# Mutating an antibody Fv against a MerR family transcriptional regulator

Target, a MerR family transcriptional regulator from Neolewinella lacunae (residues unprefixed): MHRNMAKEERDDDLKLYYSIGEVAERLGVNASQIRFWDKEFPHLKPSKNSRGERRFTKENIRQLEEIHHLLKDRGFTIEGARKAITNGKKTPAAKEEVIERLLAVRQRLQDLLK

Starting Fv (heavy chain H: and light chain L:, each numbered sequentially): VH: QVQLVESGGGLVQPGGSLRLSCAASGLILSKYRMNWVRQAPGKGLEWVSVINPDGSISYADSVKGRFTISRHNSKNTLYLEMNSLRPEDTAVYYCARFTNSPRLNGHVWGQGTTVTVSS VL: DIQLTQSPSSLSASVGDRVTITCQASQDIVDFLNWYQQKPGKAPKLLIYDANNLQTGVPSRFSASGSGTDFTFTISSLQPEDIATYYCQHEDYGSSGKTTFGGGTKVEIK

Predicted structure:
Amino acid sequence: MHRNMAKEERDDDLKLYYSIGEVAERLGVNASQIRFWDKEFPHLKPSKNSRGERRFTKENIRQLEEIHHLLKDRGFTIEGARKAITNGKKTPAAKEEVIERLLAVRQRLQDLLK
Amino acid sequence: QVQLVESGGGLVQPGGSLRLSCAASGLILSKYRMNWVRQAPGKGLEWVSVINPDGSISYADSVKGRFTISRHNSKNTLYLEMNSLRPEDTAVYYCARFTNSPRLNGHVWGQGTTVTVSS
Amino acid sequence: DIQLTQSPSSLSASVGDRVTITCQASQDIVDFLNWYQQKPGKAPKLLIYDANNLQTGVPSRFSASGSGTDFTFTISSLQPEDIATYYCQHEDYGSSGKTTFGGGTKVEIK
Repeated sequence: MHRNMAKEERDDDLKLYYSIGEVAERLGVNASQIRFWDKEFPHLKPSKNSRGERRFTKENIRQLEEIHHLLKDRGFTIEGARKAITNGKKTPAAKEEVIERLLAVRQRLQDLLK
Repeated sequence: QVQLVESGGGLVQPGGSLRLSCAASGLILSKYRMNWVRQAPGKGLEWVSVINPDGSISYADSVKGRFTISRHNSKNTLYLEMNSLRPEDTAVYYCARFTNSPRLNGHVWGQGTTVTVSS
Repeated sequence: DIQLTQSPSSLSASVGDRVTITCQASQDIVDFLNWYQQKPGKAPKLLIYDANNLQTGVPSRFSASGSGTDFTFTISSLQPEDIATYYCQHEDYGSSGKTTFGGGTKVEIK
């Protein structure tokens, strides 16, 4: 049975805000973990609707994906993850970001040649 | 396919030393939180030590000052150096990566290596 | 440090029985609690992660619930292959990365 994939992708592209349940489903975590990340990572700052329910932008989702990766995939402590996120924000002109990527590629190539 | 294989266990006298190894394949150890967990015969699981991705380390109180966790990045191997061994250190020792990511094959444990510290 | 108190320490039940194991944390750990099964001579096997998520390949008779400090693990209909010791487990994501295990529950067939 074929899903209507094109409609779902278009709806996501037009959406400005996501509910905590939608974000939890997207990330594959419980909503309680999203609330916990909001508390522990003050840069998230999701807005709230008139009923006081959190609503998340696409940028909030990108931020939560980064937090999820650091904590769940890599196993950083919360303090370690905060430092990693903060250091990334303090460094970034677009040129410096490109230079860092080029240095990382060079290091990978050097590791392969060893 | 992610695999962890422990080695280095054996019979040692009280006061002796032993170094355990955990060779990893299918993952880069330095990217992840890595643990040692032990289980004495007939007893429950006891966490021993962790090395976090940023290099920070913690130990259980029962082994602090006697055991040292480390890793060798180019060999992709985790170590547990055990000194001043006691009979109560007798156990099967596991290395483990604990990750709850659906995209990674969940938690990964080695098969364990047996350390016996005889009377 | 966080303590996990697991109850009961052992139980004996008949095939087909519903089995319930509890785990209580000494402080609020949100949903960061996992459940393991360990058979004699084997490494532990993850069954349930983050309080209520079934690991891939684990039979649906296993389930769990809870948040905060009180967590429950259930086998809806005990099977002979479920004879094992079960552990709850928490990783402290704060500053240390320390792991805590519950004391374990031995499940036997009557």

Every structure here is modeled, and every binding outcome is a prediction from those models rather than a measurement.

1. The first design combines L:D50Y and L:S96E. L:Asp50, in CDR-L2, forms a salt bridge with Lys72 and hydrogen bonds with Asn30 and Gln33, while L:Ser96, in CDR-L3, grazes Thr77. Taken as a pair, the mutations are predicted to disfavor binding strongly. L:Tyr50 rests against Lys72 without the charge pairing or hydrogen bonds, and L:Glu96 finds no lasting partner. Nearby bonds from L:Asp31 to Ser32 and L:Asn52 to Asn30 also disappear, so the carboxylate probably helps organize this polar patch. The starting Fv remains the running best.

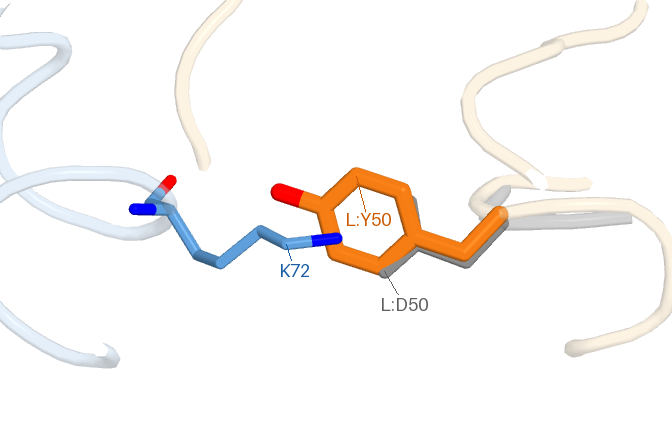
L:D50Y beside Lys72, with the old side chain in gray, the new one in orange and the target in blue. These views use one predicted model apiece and draw its polar contacts as dashes; the text counts only contacts that most of the models share.

2. Next come L:V30N and L:D50H. L:Val30, in CDR-L1, lies against Ser32 and Phe36, and L:Asp50 holds its salt bridge to Lys72. Bearing these substitutions, the binder is predicted to bind much less strongly. The model cannot place it reliably, so the new contacts are unknown. Plausibly, histidine cannot replace a negative charge and asparagine is too polar a neighbor for Phe36. Neither mutation is kept.

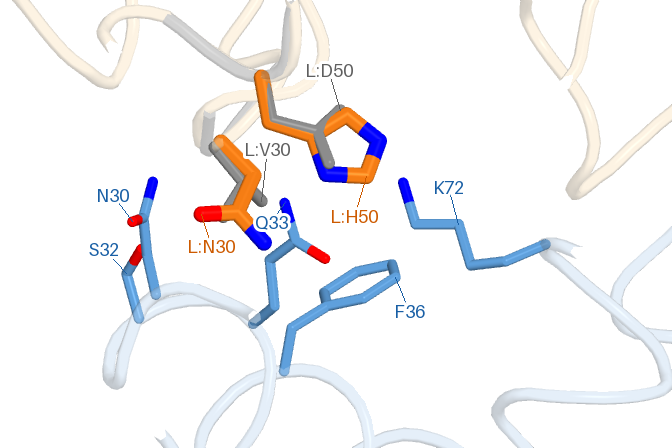
L:D50H and L:V30N overlaid on the earlier pose, with Asn30, Ser32, Gln33, Phe36 and Lys72.

3. L:Y93A and L:G97R both alter CDR-L3. L:Tyr93 meets Ile78 through its ring and a main-chain hydrogen bond, whereas L:Gly97 only brushes Thr77. With both mutations, the modeled complex seems more loosely bound. L:Ala93 hardly reaches Ile78, and the L:Asn52 bond to Asn30 is lost. L:Arg97 and H:Asn52 now lean on Thr77, but this apparently does not make up for removing a ring from a hydrophobic surface. The running best is unchanged.

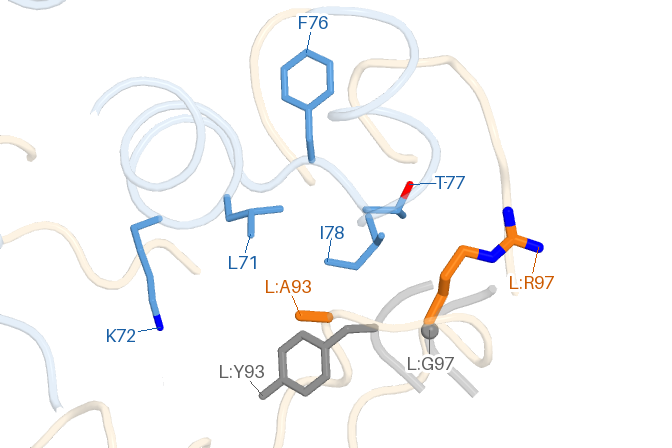
L:Y93A and L:G97R with Leu71, Lys72, Phe76, Thr77 and Ile78.

4. This design carries H:Y32E and H:R103Q. H:Tyr32, in CDR-H1, lies across Asp73 and Arg74, and H:Arg103, in CDR-H3, forms a salt bridge with Asp73. Taken together, the mutations appear to disfavor binding sharply in the prediction, and no dependable binding geometry emerges. A likely cause is electrostatic: a positive partner of Asp73 is removed just as a negative charge arrives beside it. Both are dropped.

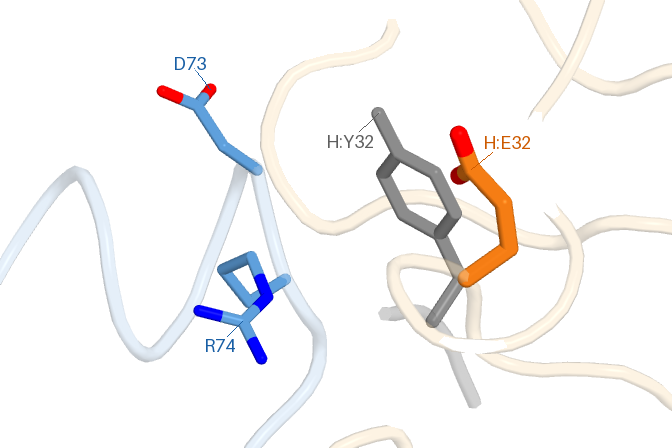
H:Y32E overlaid on the earlier pose, with Asp73 and Arg74.

5. L:N53R is paired with L:Y93F. L:Asn53, in CDR-L2, sits at the edge of Asn30, and L:Tyr93 covers Ile78. Bearing these substitutions, the binder is expected to bind more strongly. L:Arg53 reaches along a target loop, hydrogen bonding to Asn30 and the backbone of Gly28 and Val29. L:Phe93 keeps the Ile78 contacts and adds Leu71 and Lys72. Arginine's long reach and hydrogen-bond donors suit exposed carbonyls, and a ring without a hydroxyl may settle more easily against leucine, so either could contribute. This design becomes the running best.

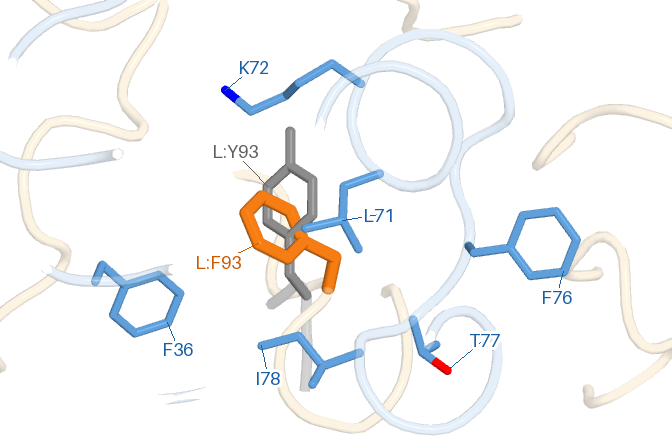
L:Y93F with Phe36, Leu71, Lys72, Phe76, Thr77 and Ile78.

6. H:K31F comes with the reversion L:F93Y. H:Lys31, in CDR-H1, contacts Arg74 and makes a backbone hydrogen bond to it, while L:Phe93 touches Leu71, Lys72 and Ile78. With these mutations, the predicted complex seems about as tightly bound. H:Phe31 preserves the Arg74 contacts and extends to Glu96 and Glu100. L:Tyr93 retains only Ile78, and a main-chain bond between H:Asn100 and Lys72 goes. Gains and losses may cancel, or both changes may matter little. Design 5 stays the running best.

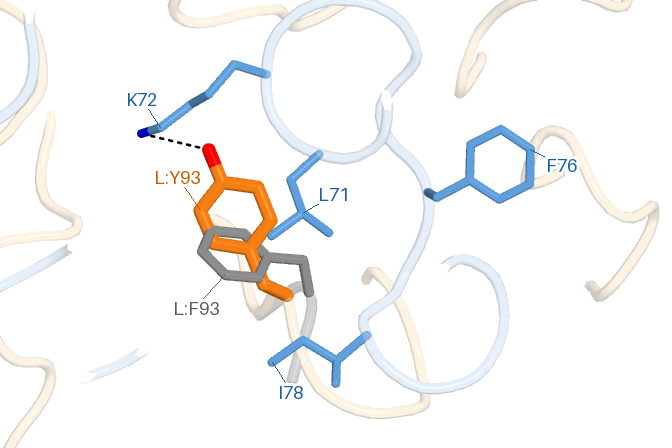
L:F93Y with Leu71, Lys72, Phe76 and Ile78.

7. The mutations here are H:L104Y and L:V30I. H:Leu104, in CDR-H3, touches Asp73, and L:Val30 adjoins Ser32 and Phe36. Taken as a pair, they are predicted to favor binding. H:Tyr104 spreads along the helix over His68, His69, Lys72 and Asp73, while L:Ile30 keeps valine's partners. H:Ser101 trades its hydrogen bond to Asp73 for contact with Lys72, and H:Arg97 engages Asp73 through a salt bridge and a bond to its backbone. The broader aromatic coverage and new charge pair are plausible reasons, though isoleucine's share is unknown. Both mutations join the running best.

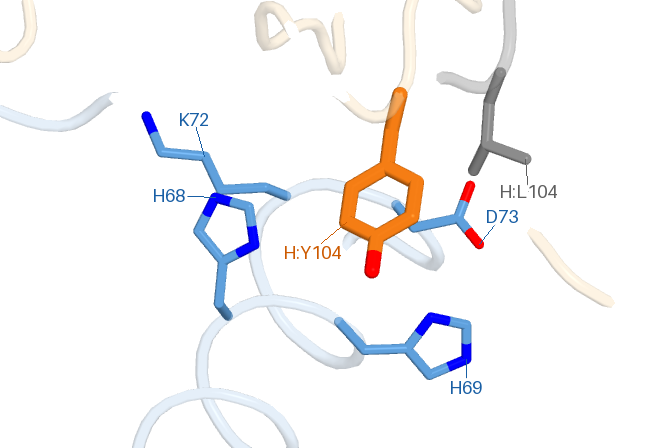
H:L104Y with His68, His69, Lys72 and Asp73.

8. L:D31F is tested with L:F93R. L:Asp31, in CDR-L1, hydrogen bonds to Asn30, Ser32 and Gln33, and L:Phe93 holds Ile78 by ring and backbone. Bearing these substitutions, the binder is computed to bind far less strongly. L:Phe31 lies against Ser32 and Gln33 but has no side-chain hydrogen bonds to offer, and L:Arg93 keeps only the main-chain bond. The salt bridges from H:Arg97 to Asp73 and from H:Arg103, which by now pairs with Glu65, also break. Each new residue seems mismatched, one nonpolar at a polar patch and the other charged at a hydrophobic one. Design 7 remains the running best.

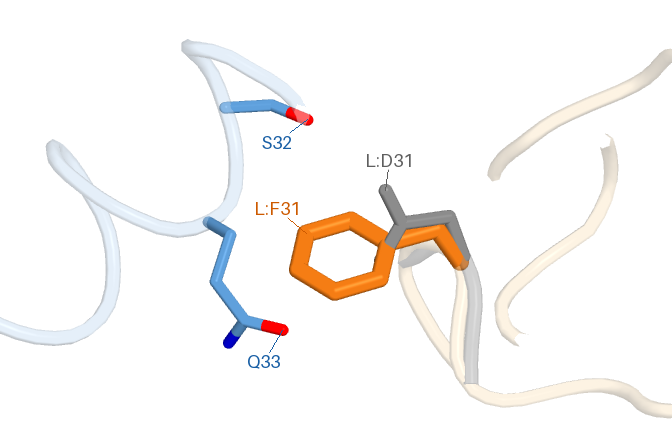
L:D31F with Ser32 and Gln33.

9. This design introduces H:P53Y and L:F93L. H:Pro53, in CDR-H2, nestles against Gly75 and Phe76 in a target loop, and L:Phe93 rests on Ile78. With both mutations, the modeled complex seems much more loosely bound. H:Tyr53 touches Arg74 and Phe76 and gains a main-chain bond to Gly75, while H:Asn52 and H:Asp54 pick up Thr77. However, L:Leu93 loses the side-chain contact with Ile78, and CDR-H3 loses links to Glu65, Lys72 and Asp73. Replacing the compact proline may shift the heavy chain, and leucine may be a poor substitute for a ring. Neither is carried forward.

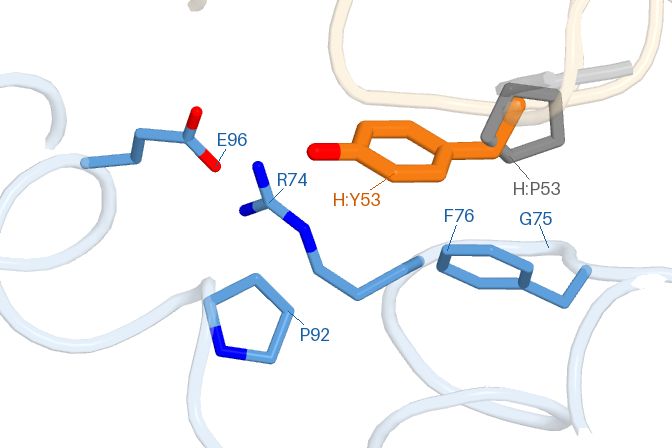
H:P53Y with Arg74, Gly75, Phe76, Pro92 and Glu96.

10. H:P53Q is combined with H:N100W. H:Pro53 meets Gly75 and Phe76, and H:Asn100, in CDR-H3, skims Lys72. Taken together, the mutations are predicted to disfavor binding heavily. H:Gln53 makes the same contacts as the tyrosine in design 9, and H:Trp100 lies on Lys72, but H:Arg97 releases Asp73 and H:Ser101 leaves Lys72. Both proline replacements thus coincide with new contacts around Thr77 and losses in CDR-H3. That suggests proline helps set the fit, although the bulky tryptophan could also be responsible here. The running best stays design 7.

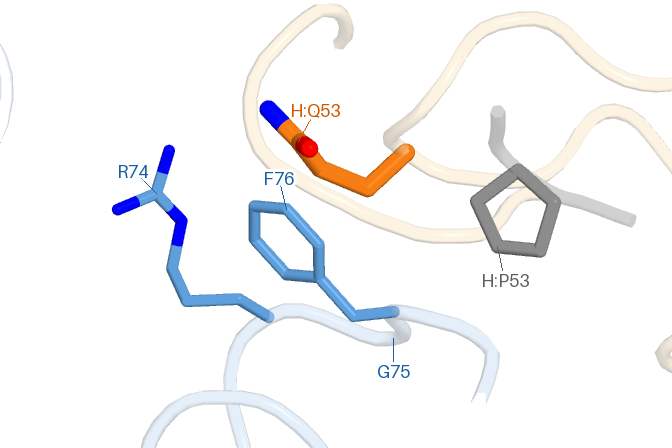
H:P53Q with Arg74, Gly75 and Phe76.

11. L:G94Y and L:S95I change adjacent CDR-L3 residues. L:Gly94 is only marginally in contact with Ile78, as is L:Ser95 with Thr77. Bearing these substitutions, the binder is expected to bind less strongly. L:Tyr94 reaches Phe36 and Ile78 and forms a main-chain bond with the latter, while L:Ile95 stays peripheral. The contacts do not explain the decline, though the loop may need glycine's flexibility. Both mutations are set aside.

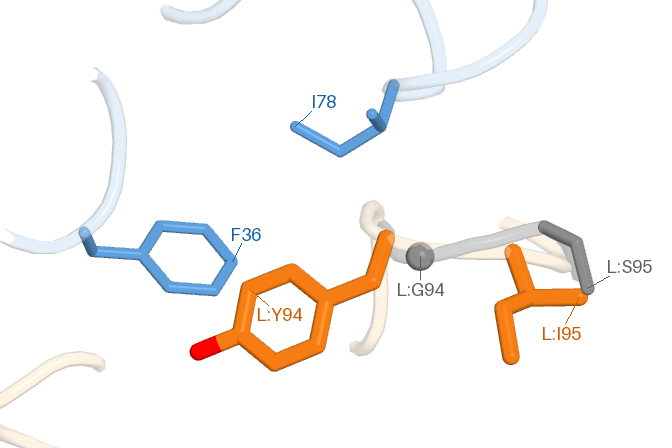
L:G94Y and L:S95I with Phe36 and Ile78.

12. Next are H:N52L and L:S96D. H:Asn52, in CDR-H2, lightly touches Gly75 and Thr77, and L:Ser96 grazes Thr77. With these mutations, the predicted complex seems more tightly bound. The new side chains remain just as peripheral. Elsewhere, H:Pro53 gains Arg74, H:Asn100 makes a backbone hydrogen bond with Lys72 and L:Asn52 bonds to Asn30, while H:Thr99 loses a bond to the Asp73 backbone. Any benefit is probably indirect, since the mutated residues' own contacts do not account for it. This design becomes the running best.

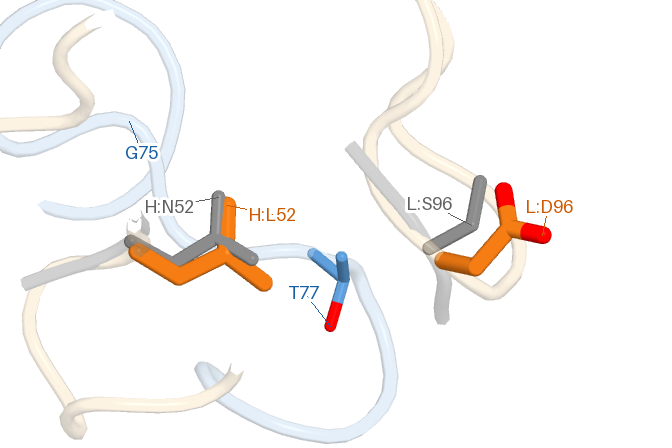
H:N52L and L:S96D with Gly75 and Thr77.

13. H:I28M accompanies H:N100Y. H:Ile28, in CDR-H1, lies against Ile99, Glu100 and Leu103 on the target's C-terminal helix, and H:Asn100 has its backbone bond to Lys72. Taken as a pair, the mutations appear roughly binding-neutral in the prediction. H:Met28 retains Ile99 and Leu103, while H:Tyr100 only brushes Lys72. Contacts from H:Pro102 to Gly28 and L:Asn52 to Asn30 fade with little apparent cost. Methionine likely preserves the hydrophobic contact that matters. Design 12 remains the running best.

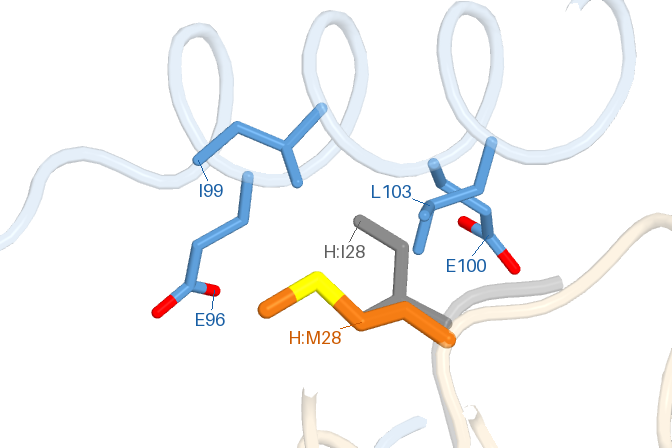
H:I28M with Glu96, Ile99, Glu100 and Leu103.

14. The reversion H:L52N is paired with H:R97N. H:Leu52 sits at the fringe of Gly75 and Thr77, while H:Arg97, in CDR-H3, binds both the carboxylate and backbone of Asp73. Bearing these substitutions, the binder is predicted to bind less strongly. H:Asn52 stays marginal, and the short, neutral H:Asn97 makes no persistent contact. H:Thr99 and H:Ser101 take up contacts with Asp73, but the H:Arg103 bridge to Glu65 and the H:Asn100 bond to Lys72 vanish. Lost charge pairing is the simplest explanation, though the reversion may contribute. Neither is kept.

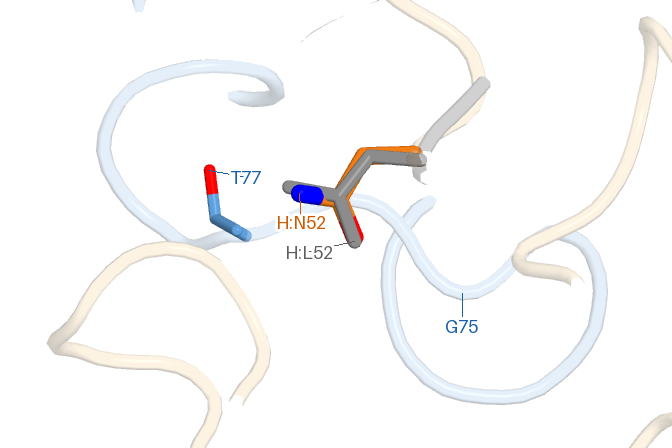
H:L52N with Gly75 and Thr77.

Design 12 is the best overall, carrying H:N52L, H:L104Y, L:V30I, L:N53R, L:Y93F and L:S96D. Its interface is modeled with confidence, and it is predicted to bind far more strongly than the starting Fv.

Final sequence: VH: QVQLVESGGGLVQPGGSLRLSCAASGLILSKYRMNWVRQAPGKGLEWVSVILPDGSISYADSVKGRFTISRHNSKNTLYLEMNSLRPEDTAVYYCARFTNSPRYNGHVWGQGTTVTVSS VL: DIQLTQSPSSLSASVGDRVTITCQASQDIIDFLNWYQQKPGKAPKLLIYDANRLQTGVPSRFSASGSGTDFTFTISSLQPEDIATYYCQHEDFGSDGKTTFGGGTKVEIK

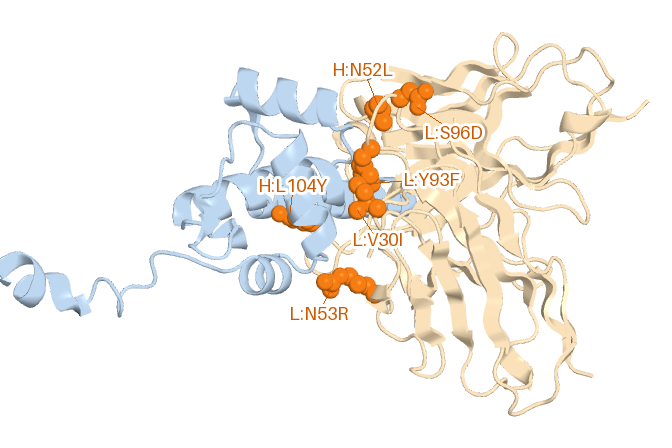
The final complex, with the target in pale blue, the binder in pale orange and side chains that differ from the start as orange spheres.

The predictions favor a binder that grips Lys72, Asp73 and Arg74 with complementary charges and backbone hydrogen bonds. That means aspartate at L:50 for Lys72, arginines at H:97 and H:103 for Asp73 and Glu65, and H:Lys31, H:Tyr32 and H:Arg33 gathered around Arg74. The stretch from Gly28 to Gln33 suits hydrogen-bonding side chains, namely L:Asp31, L:Asn52 and L:Arg53. Around these polar centers, the models favor a ring at L:93 for Leu71 and Ile78, tyrosine at H:104 over His68 and His69, and nonpolar residues at L:30 and L:32 for Phe36 and at H:28 for Ile99 and Leu103.

The same predictions argue against removing the paired charges, placing an acid at H:32, giving up the L:93 ring, or replacing H:Pro53 or L:Gly94 with larger residues, even when those add local contacts. Because every mutation is tested with a partner, these single-position preferences remain inferences.